Mutating a nanobody against a Ferrovibrio PA14 domain-containing protein

Target sequence: MLTSMRRMLAGLLLAGGLAACAAQQEAAAPAGPPQPANPQPTATQLSPGLTPLYFIATLDHVDNMPRNAAELAKGRRGPAILQLDVESGSGRMWDSQAAEGFAVHMTGLIQLEAGIYRFAAFSNDGIRITIDRTRVVDDPSVHAGQMSPVTEVRISEPAWYPITVQYFQKRGTAALKFYWQPPGAGGLMLVPAAALAHLPAR

Starting nanobody: QLQLVESGGGLVQAGGSMRLSCAASGFIPGPTMGWHRQAPGKQRELVAKITYVKTYYDDSVKGRFTISRDNTKNTVYLQMNSLKVEDTAVYYCAATYRPLGSSTTYWGQGTQVTVSS

Computed backbone of the complex, before any changes:
Amino acid sequence: MLTSMRRMLAGLLLAGGLAACAAQQEAAAPAGPPQPANPQPTATQLSPGLTPLYFIATLDHVDNMPRNAAELAKGRRGPAILQLDVESGSGRMWDSQAAEGFAVHMTGLIQLEAGIYRFAAFSNDGIRITIDRTRVVDDPSVHAGQMSPVTEVRISEPAWYPITVQYFQKRGTAALKFYWQPPGAGGLMLVPAAALAHLPAR
Amino acid sequence: QLQLVESGGGLVQAGGSMRLSCAASGFIPGPTMGWHRQAPGKQRELVAKITYVKTYYDDSVKGRFTISRDNTKNTVYLQMNSLKVEDTAVYYCAATYRPLGSSTTYWGQGTQVTVSS
Repeated sequence: MLTSMRRMLAGLLLAGGLAACAAQQEAAAPAGPPQPANPQPTATQLSPGLTPLYFIATLDHVDNMPRNAAELAKGRRGPAILQLDVESGSGRMWDSQAAEGFAVHMTGLIQLEAGIYRFAAFSNDGIRITIDRTRVVDDPSVHAGQMSPVTEVRISEPAWYPITVQYFQKRGTAALKFYWQPPGAGGLMLVPAAALAHLPAR
Repeated sequence: QLQLVESGGGLVQAGGSMRLSCAASGFIPGPTMGWHRQAPGKQRELVAKITYVKTYYDDSVKGRFTISRDNTKNTVYLQMNSLKVEDTAVYYCAATYRPLGSSTTYWGQGTQVTVSS
């Protein structure tokens, strides 16, 4: 009786554990290292900084930001953002034209070397930064100024990589500082302006 | 247009020090800037280069020269100490763009450094 119950419990735990692991793995983001932009830009094609789209919205989470083509088409374009290194007591960020209740969707390219990078951001409120298809920063809820979890990412080759930044400010003060640790660096440092660029429209 | 402009060259006695500066007048994409030099009758040679966090020095200048970069100003510096007559050359600022194994180097016009004995 006790031996049969131990076998049934072990079988159930193994079956339940395997199903749960398989389901979580199947729902997980795609595996593999970030892929470079294709085609790679020439130096003369690049303009500095990331291209922002601004939205008036009171959000609680990055998942509620505009993200499909139709939604993004409603965004207000502003001047390029050269570096993510702002703290604002008023809550105004870049060309937000508002102190609260706004979101910024940025796109462009980041220049990376081959090797192991670590990424993090200090933000108020929510932030998500994606390189190709990899979330390198994900601190997506409303919060006061805090550092995101550190994400380690292997980069296969030196190149320009697609980057998307999703940021929102609900109320109060605002901040966004984007940090990396390149291969061989001693610690996190601000991602420099020279590493961020975009291809102009047309 | 992208321009690299060197400054800080001149005449200095052996054993002395000098600091070169290179300012970019436009966007320089990518991580690598550096200094090269060309002595009379010689080929241009790499002296030092810097990426975001790593430096390289030619063996002839290790321990005497220090390269640094101001990431906020797109400016690179070369501090040259314990100068020797052999360091006499035209010094060129360079920036290198290297997507996917391809490279392009942009050059300044150069600044003369003359070390007298």

The site on this PA14 domain-containing protein spanned loops, helices and strands. Binder F27 and P29 in CDR1 and Y97 in CDR3 covered a patch around target A43, L46 and W160, while CDR2 lay against target W180, P182 and P192. Numbering is sequential along each chain and follows no antibody scheme. All structures and mutation effects were inferred by computation, not measured.

Round 1 combined Y52->N in CDR2 with L100->F in CDR3. Y52 had rested on target W180, P192 and A195, and L100 on target Q40, E157 and A159. The pair underperformed the starting baseline in silico. No reliable pose emerged, though losing an aromatic ring from a nonpolar patch was a plausible cause.

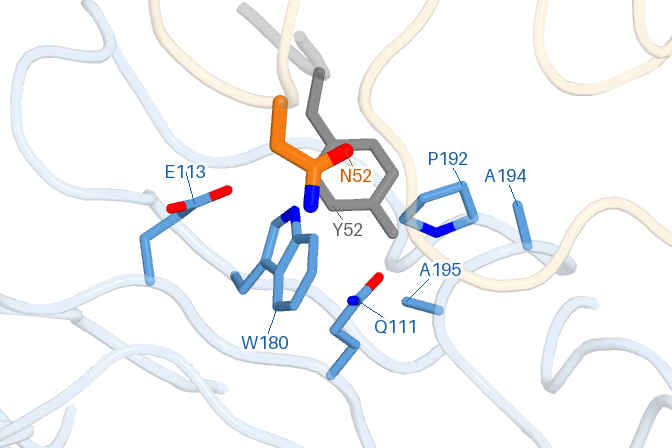
Y52->N near target W180, P192 and A195, with the old side chain gray, the new one orange and target residues blue. The close-ups each come from a single predicted structure, whose polar contacts are dashed; the discussion ignores those that don't recur across predictions.

Round 2 altered the same contacts with Y52->T and L100->F. This pair was also computed to be unfavorable. Its placement was uncertain, and the shared phenylalanine left open which position was responsible.

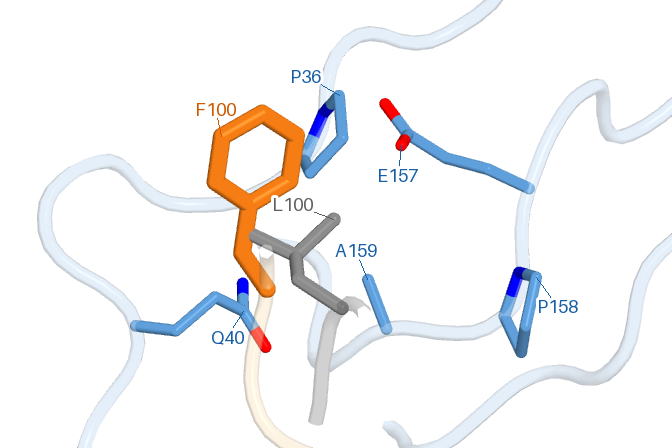
L100->F near target Q40, E157 and A159.

Round 3 made P99->G and S102->N in CDR3. P99 had grazed target Q40 and P41, and S102 had no lasting contact. The variant outperformed in silico and became the baseline. G99 only brushed target Q40 and P158, and N102 found no steady partner. However, binder G30 gained a backbone hydrogen bond with target A194 and binder R98 a salt bridge with target E113, while framework N71 left target P192. The benefit probably came indirectly, through resettled loops.

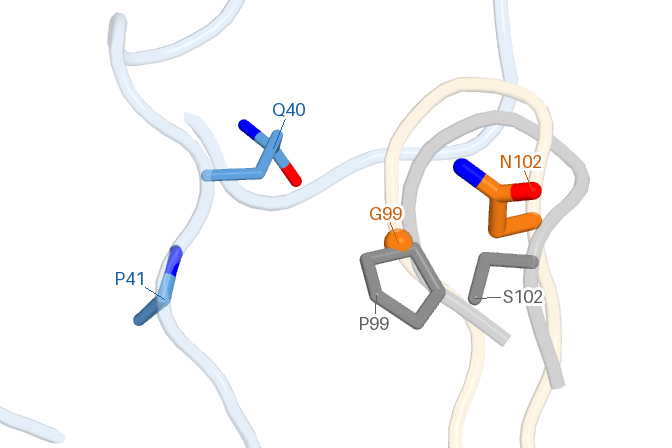
P99->G and S102->N near target Q40 and P41.

Round 4 paired L100->T with Y106->F. L100 had lain against target Q40, E157 and A159, its backbone bonded to Q40, while Y106 had skimmed target A43 and T44. The result was computed to be about neutral, and the baseline stayed. T100 kept only the packing on Q40 and E157, F106 settled on A43, and binder R98 met target P158. Small gains and losses may have cancelled.

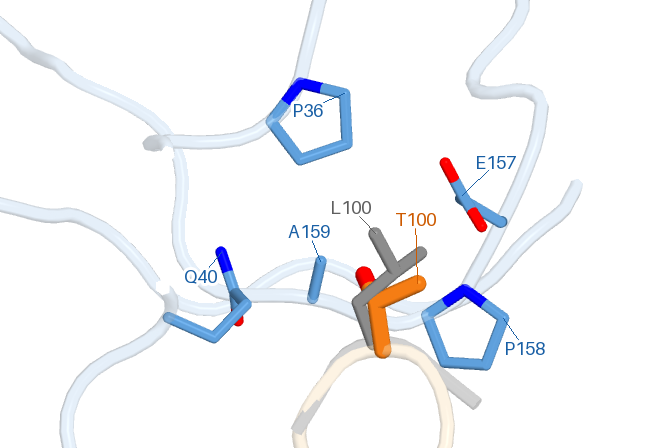
L100->T beside target Q40, E157 and A159.

Round 5 joined V53->L to L100->F. V53, in CDR2, had touched target A185 and M189, and L100 still lay by target Q40, E157 and A159. In silico the pair underperformed by a wide margin. It could not be placed reliably; both side chains had grown, so crowding at either was possible.

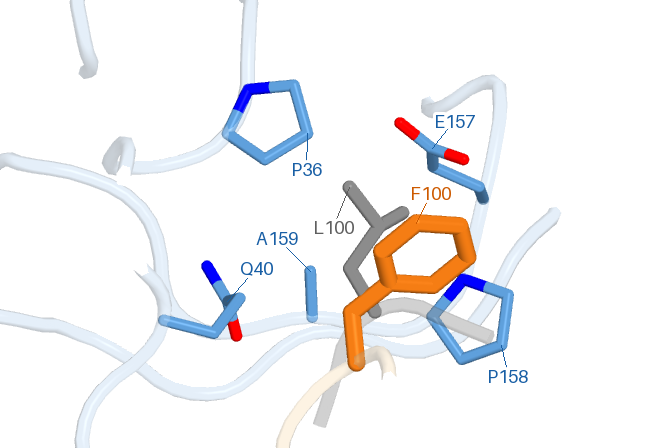
L100->F with target Q40, E157 and P158.

Round 6 tested Y106->D, at a CDR3 position in faint contact with target A43 and T44. It was computed to be unfavorable. D106 held no contact, and binder R98 lost its salt bridge to target E113, suggesting that the new charge or the missing ring disturbed the loop.

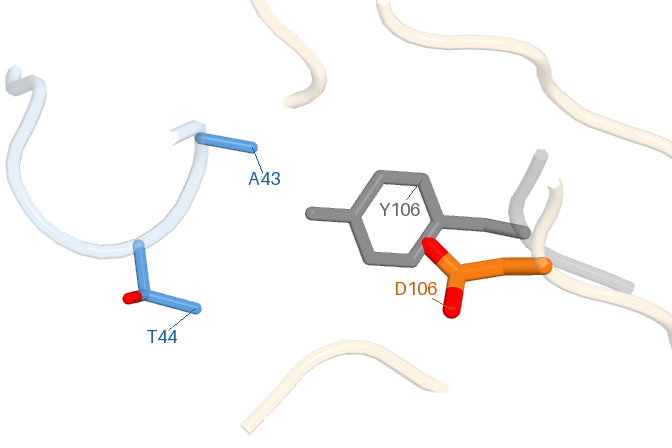
Y106->D near target A43 and T44.

Round 7 made L100->G, removing the side chain that lay on target Q40, E157 and A159. The mutation was computed to be favorable and was carried forward. G100 kept the backbone bond to Q40, and binder N102 now hydrogen-bonded to the backbone of target Q40 and P41. Target E113 gained a hydrogen bond from binder T51 and lost its salt bridge to binder R98. Glycine likely let CDR3 fit more closely against the target loop.

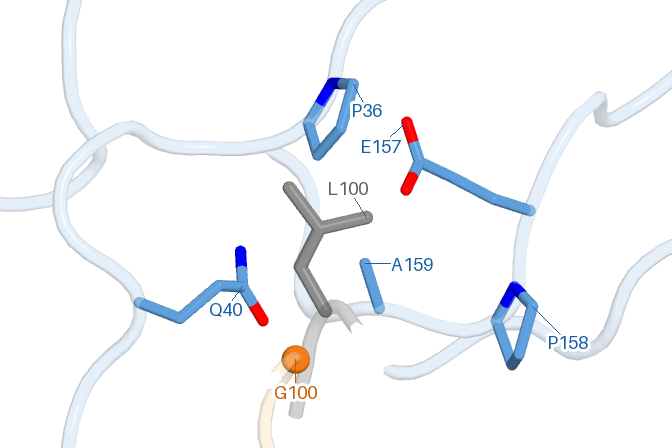
L100->G beside target Q40, E157 and A159.

Round 8 introduced K54->N and R98->N. K54 had leaned on target P183, and the backbone of R98 had bonded to target Q111. The variant underperformed in silico. Both asparagines made only glancing contacts. Although binder Y106 gained packing on target A43, binder G30 and N102 lost their bonds to target Q111 and Q40, respectively, and binder V53 left target P182. The shorter side chains may have loosened several loops.

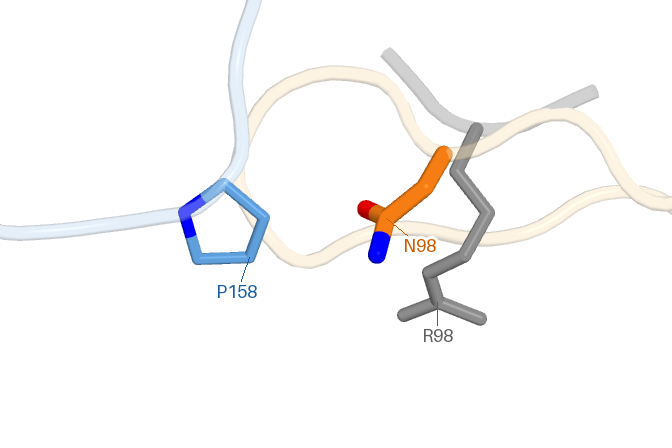
R98->N near target P158.

Round 9 changed CDR2 with T51->Q and K54->Y. T51 had hydrogen-bonded to target E113, and K54 had touched target P183. Together they outperformed in silico, giving a new baseline. Q51 bonded to target Q111, while Y54 lay on target P182 and bonded to the backbone of P183. Glutamine's reach and the fit of an aromatic ring against proline could each have helped.

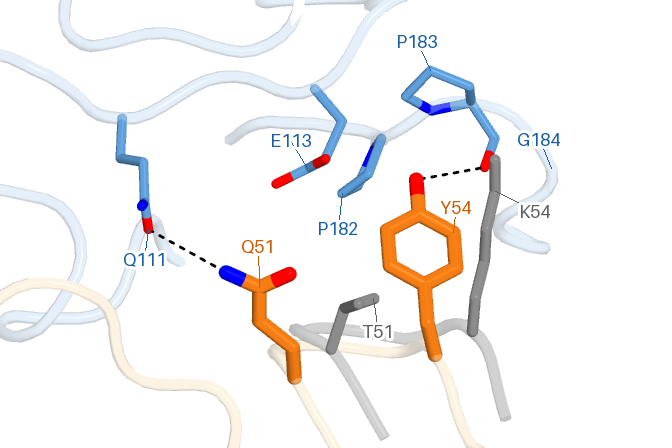
T51->Q and K54->Y with target Q111, E113, P182 and P183.

Round 10 tried Q51->R and Y52->F. Both old residues had hydrogen-bonded to target Q111, and Y52 had also covered target W180, P192 and A195. The combination was computed to be unfavorable. R51 kept its bond and added a salt bridge to target E113. F52 kept the nonpolar contacts but lost Q111, and binder R98 lost a backbone bond to target W160. The missing hydroxyl or the bulkier arginine may have outweighed the salt bridge.

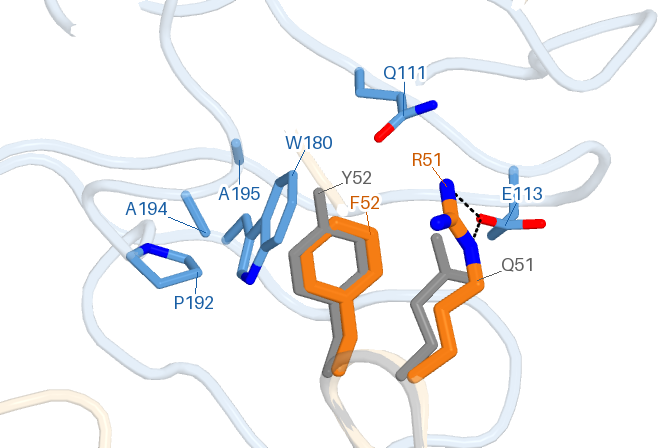
Q51->R and Y52->F with target Q111, E113 and W180.

Round 11 brought in G100->A and N102->D. The backbone of G100 had bonded to target Q40, and N102 to the backbone of target Q40 and P41. The pair underperformed heavily in silico. A100 merely rested on Q40, D102 had no stable partner, and binder Q51 and R98 lost bonds to target Q111 and W160, respectively. Aspartate cannot donate hydrogen bonds to backbone carbonyls as asparagine can, and alanine may also have restricted the loop.

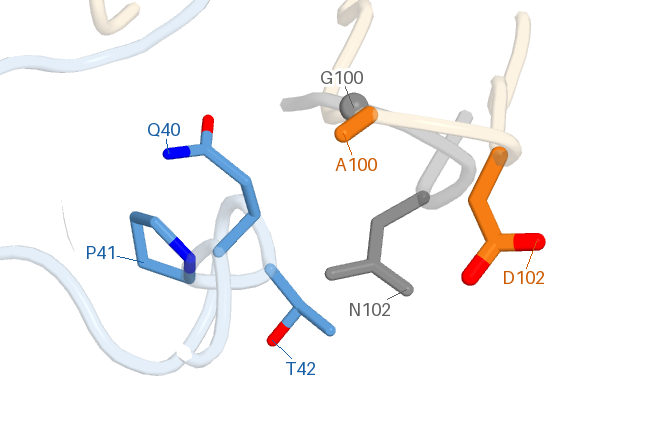
G100->A and N102->D near target Q40, P41 and T42.

Round 12 made Y54->E, replacing the residue that engaged target P182 and P183. It underperformed in silico. E54 scarcely reached P183, and new contacts between binder Q51 and target E113 apparently did not make up for the lost ring and hydrogen bond.

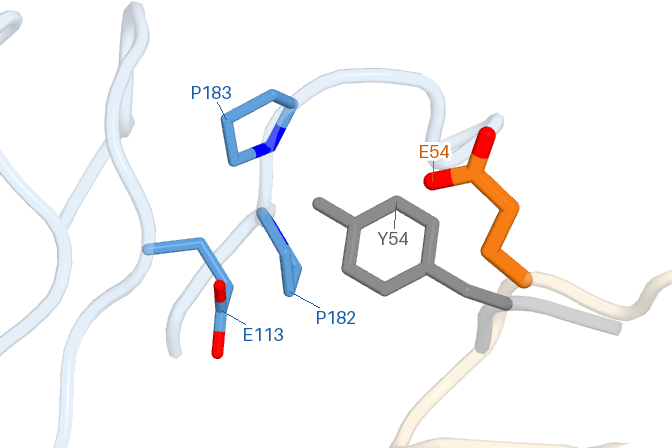
Y54->E near target E113, P182 and P183.

Round 13 tested Y52->N alone, where tyrosine had contacted target Q111, W180, P192 and A195. It was computed to be strongly unfavorable. No dependable pose was found; asparagine was probably too short and polar to cover this patch.

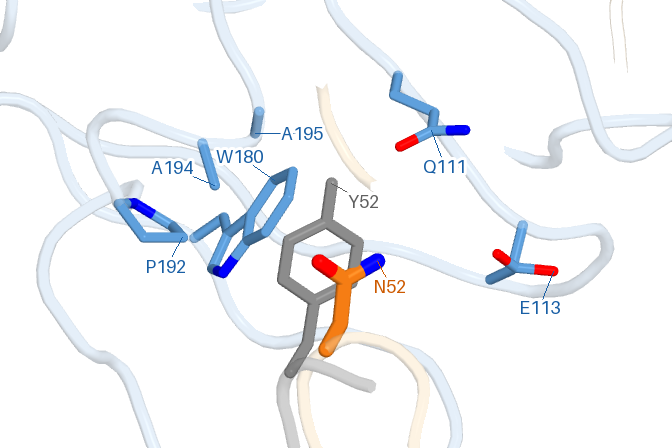
Y52->N with target Q111, W180, P192 and A195.

Round 14 combined P29->N with Y54->L. P29 had nestled against target A43, L46 and W160, and Y54 against target P182 and P183. The variant greatly underperformed in silico. Its binding mode was unresolved, so the loss could have reflected proline's shape and packing, tyrosine's contacts, or both.

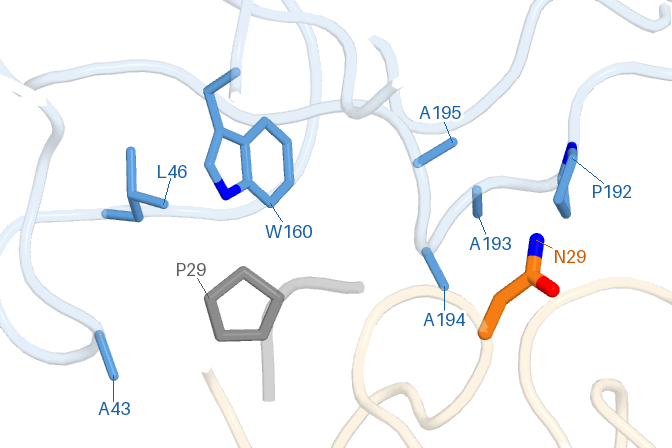
P29->N, laid onto the baseline's pose, near target A43, L46 and W160.

Round 15 made N102->S, restoring the starting residue where asparagine had bonded to the backbone of target Q40 and P41. The computed effect was strongly unfavorable. S102 made no lasting contact, binder Q51 and R98 lost their bonds to target Q111, and R98 also lost its bond to target W160. Serine was likely too short to anchor the loop, with consequences across the interface.

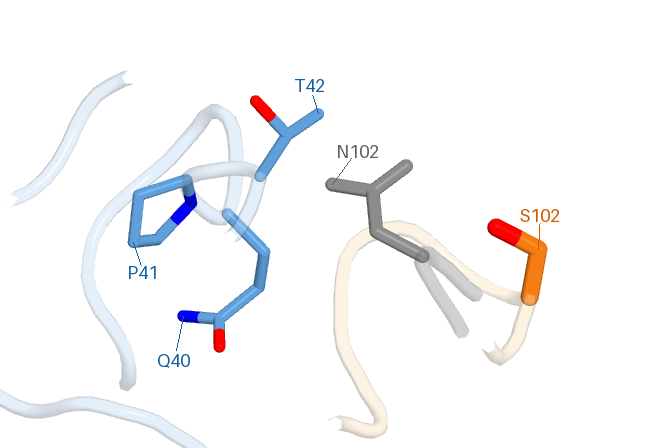
N102->S near target Q40, P41 and T42.

Round 16 tried Y52->R, at the position facing target Q111, W180, P192 and A195. In silico it underperformed severely. The complex could not be modelled with confidence, but a flexible, charged side chain presumably suited this largely nonpolar patch poorly.

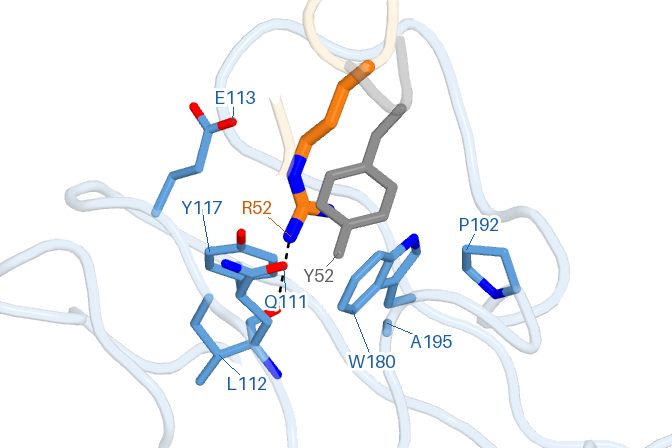
Y52->R with target Q111, W180, P192 and A195.

Round 17 made Y97->V and R98->L. Y97 had spanned target P41, T42, A43, L46 and W160, hydrogen-bonding to P41 and W160, and the backbone of R98 had bonded to target Q111 and W160. The pair was computed to be highly unfavorable. V97 reached only A43. L98 touched target P158 and kept the W160 bond but lost Q111, and binder N102 lost its bonds to target Q40 and P41. Removing the tyrosine plausibly mattered, although the two mutations were not separated.

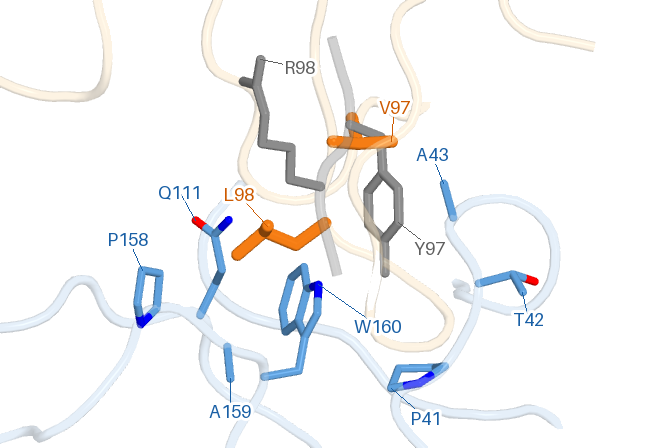
Y97->V and R98->L with target P41, A43, Q111 and W160.

The best design was the round 9 baseline, which far outperformed the start in silico. It carried T51->Q, K54->Y, P99->G, L100->G and S102->N.

Final nanobody: QLQLVESGGGLVQAGGSMRLSCAASGFIPGPTMGWHRQAPGKQRELVAKIQYVYTYYDDSVKGRFTISRDNTKNTVYLQMNSLKVEDTAVYYCAATYRGGGNSTTYWGQGTQVTVSS

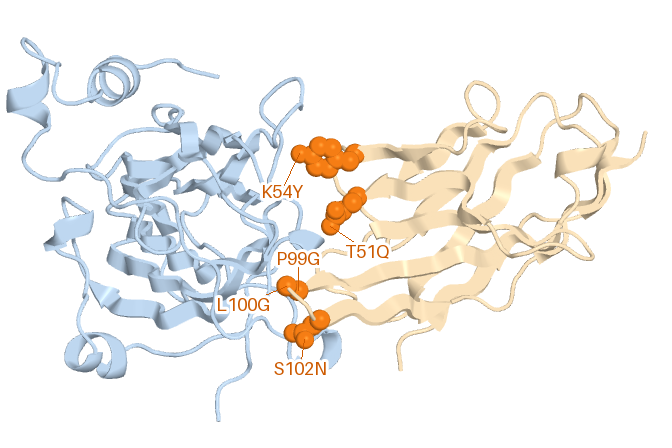
The final complex, with the target pale blue, the binder pale orange and side chains that differ from the start as orange spheres.

The predictions favored a binder whose rings covered nonpolar patches while also making hydrogen bonds: Y52 against target W180, P192 and Q111, Y54 against target P182 and P183, and Y97 between target P41 and W160. Binder F27 and P29 added packing around target L46, and binder Q51 offered a neutral amide to target Q111. F27 was never varied, and P29, Q51 and Y97 were tested only in pairs.

In CDR3, the predictions preferred glycine at 100, alongside G99, and an asparagine at 102 able to bond to the backbone of target Q40 and P41. They disfavored short polar or charged replacements for Y52, serine at 102, and the variants with acidic residues at 54, 102 or 106 or added bulk at 53 and 100. A salt bridge to target E113 appeared dispensable.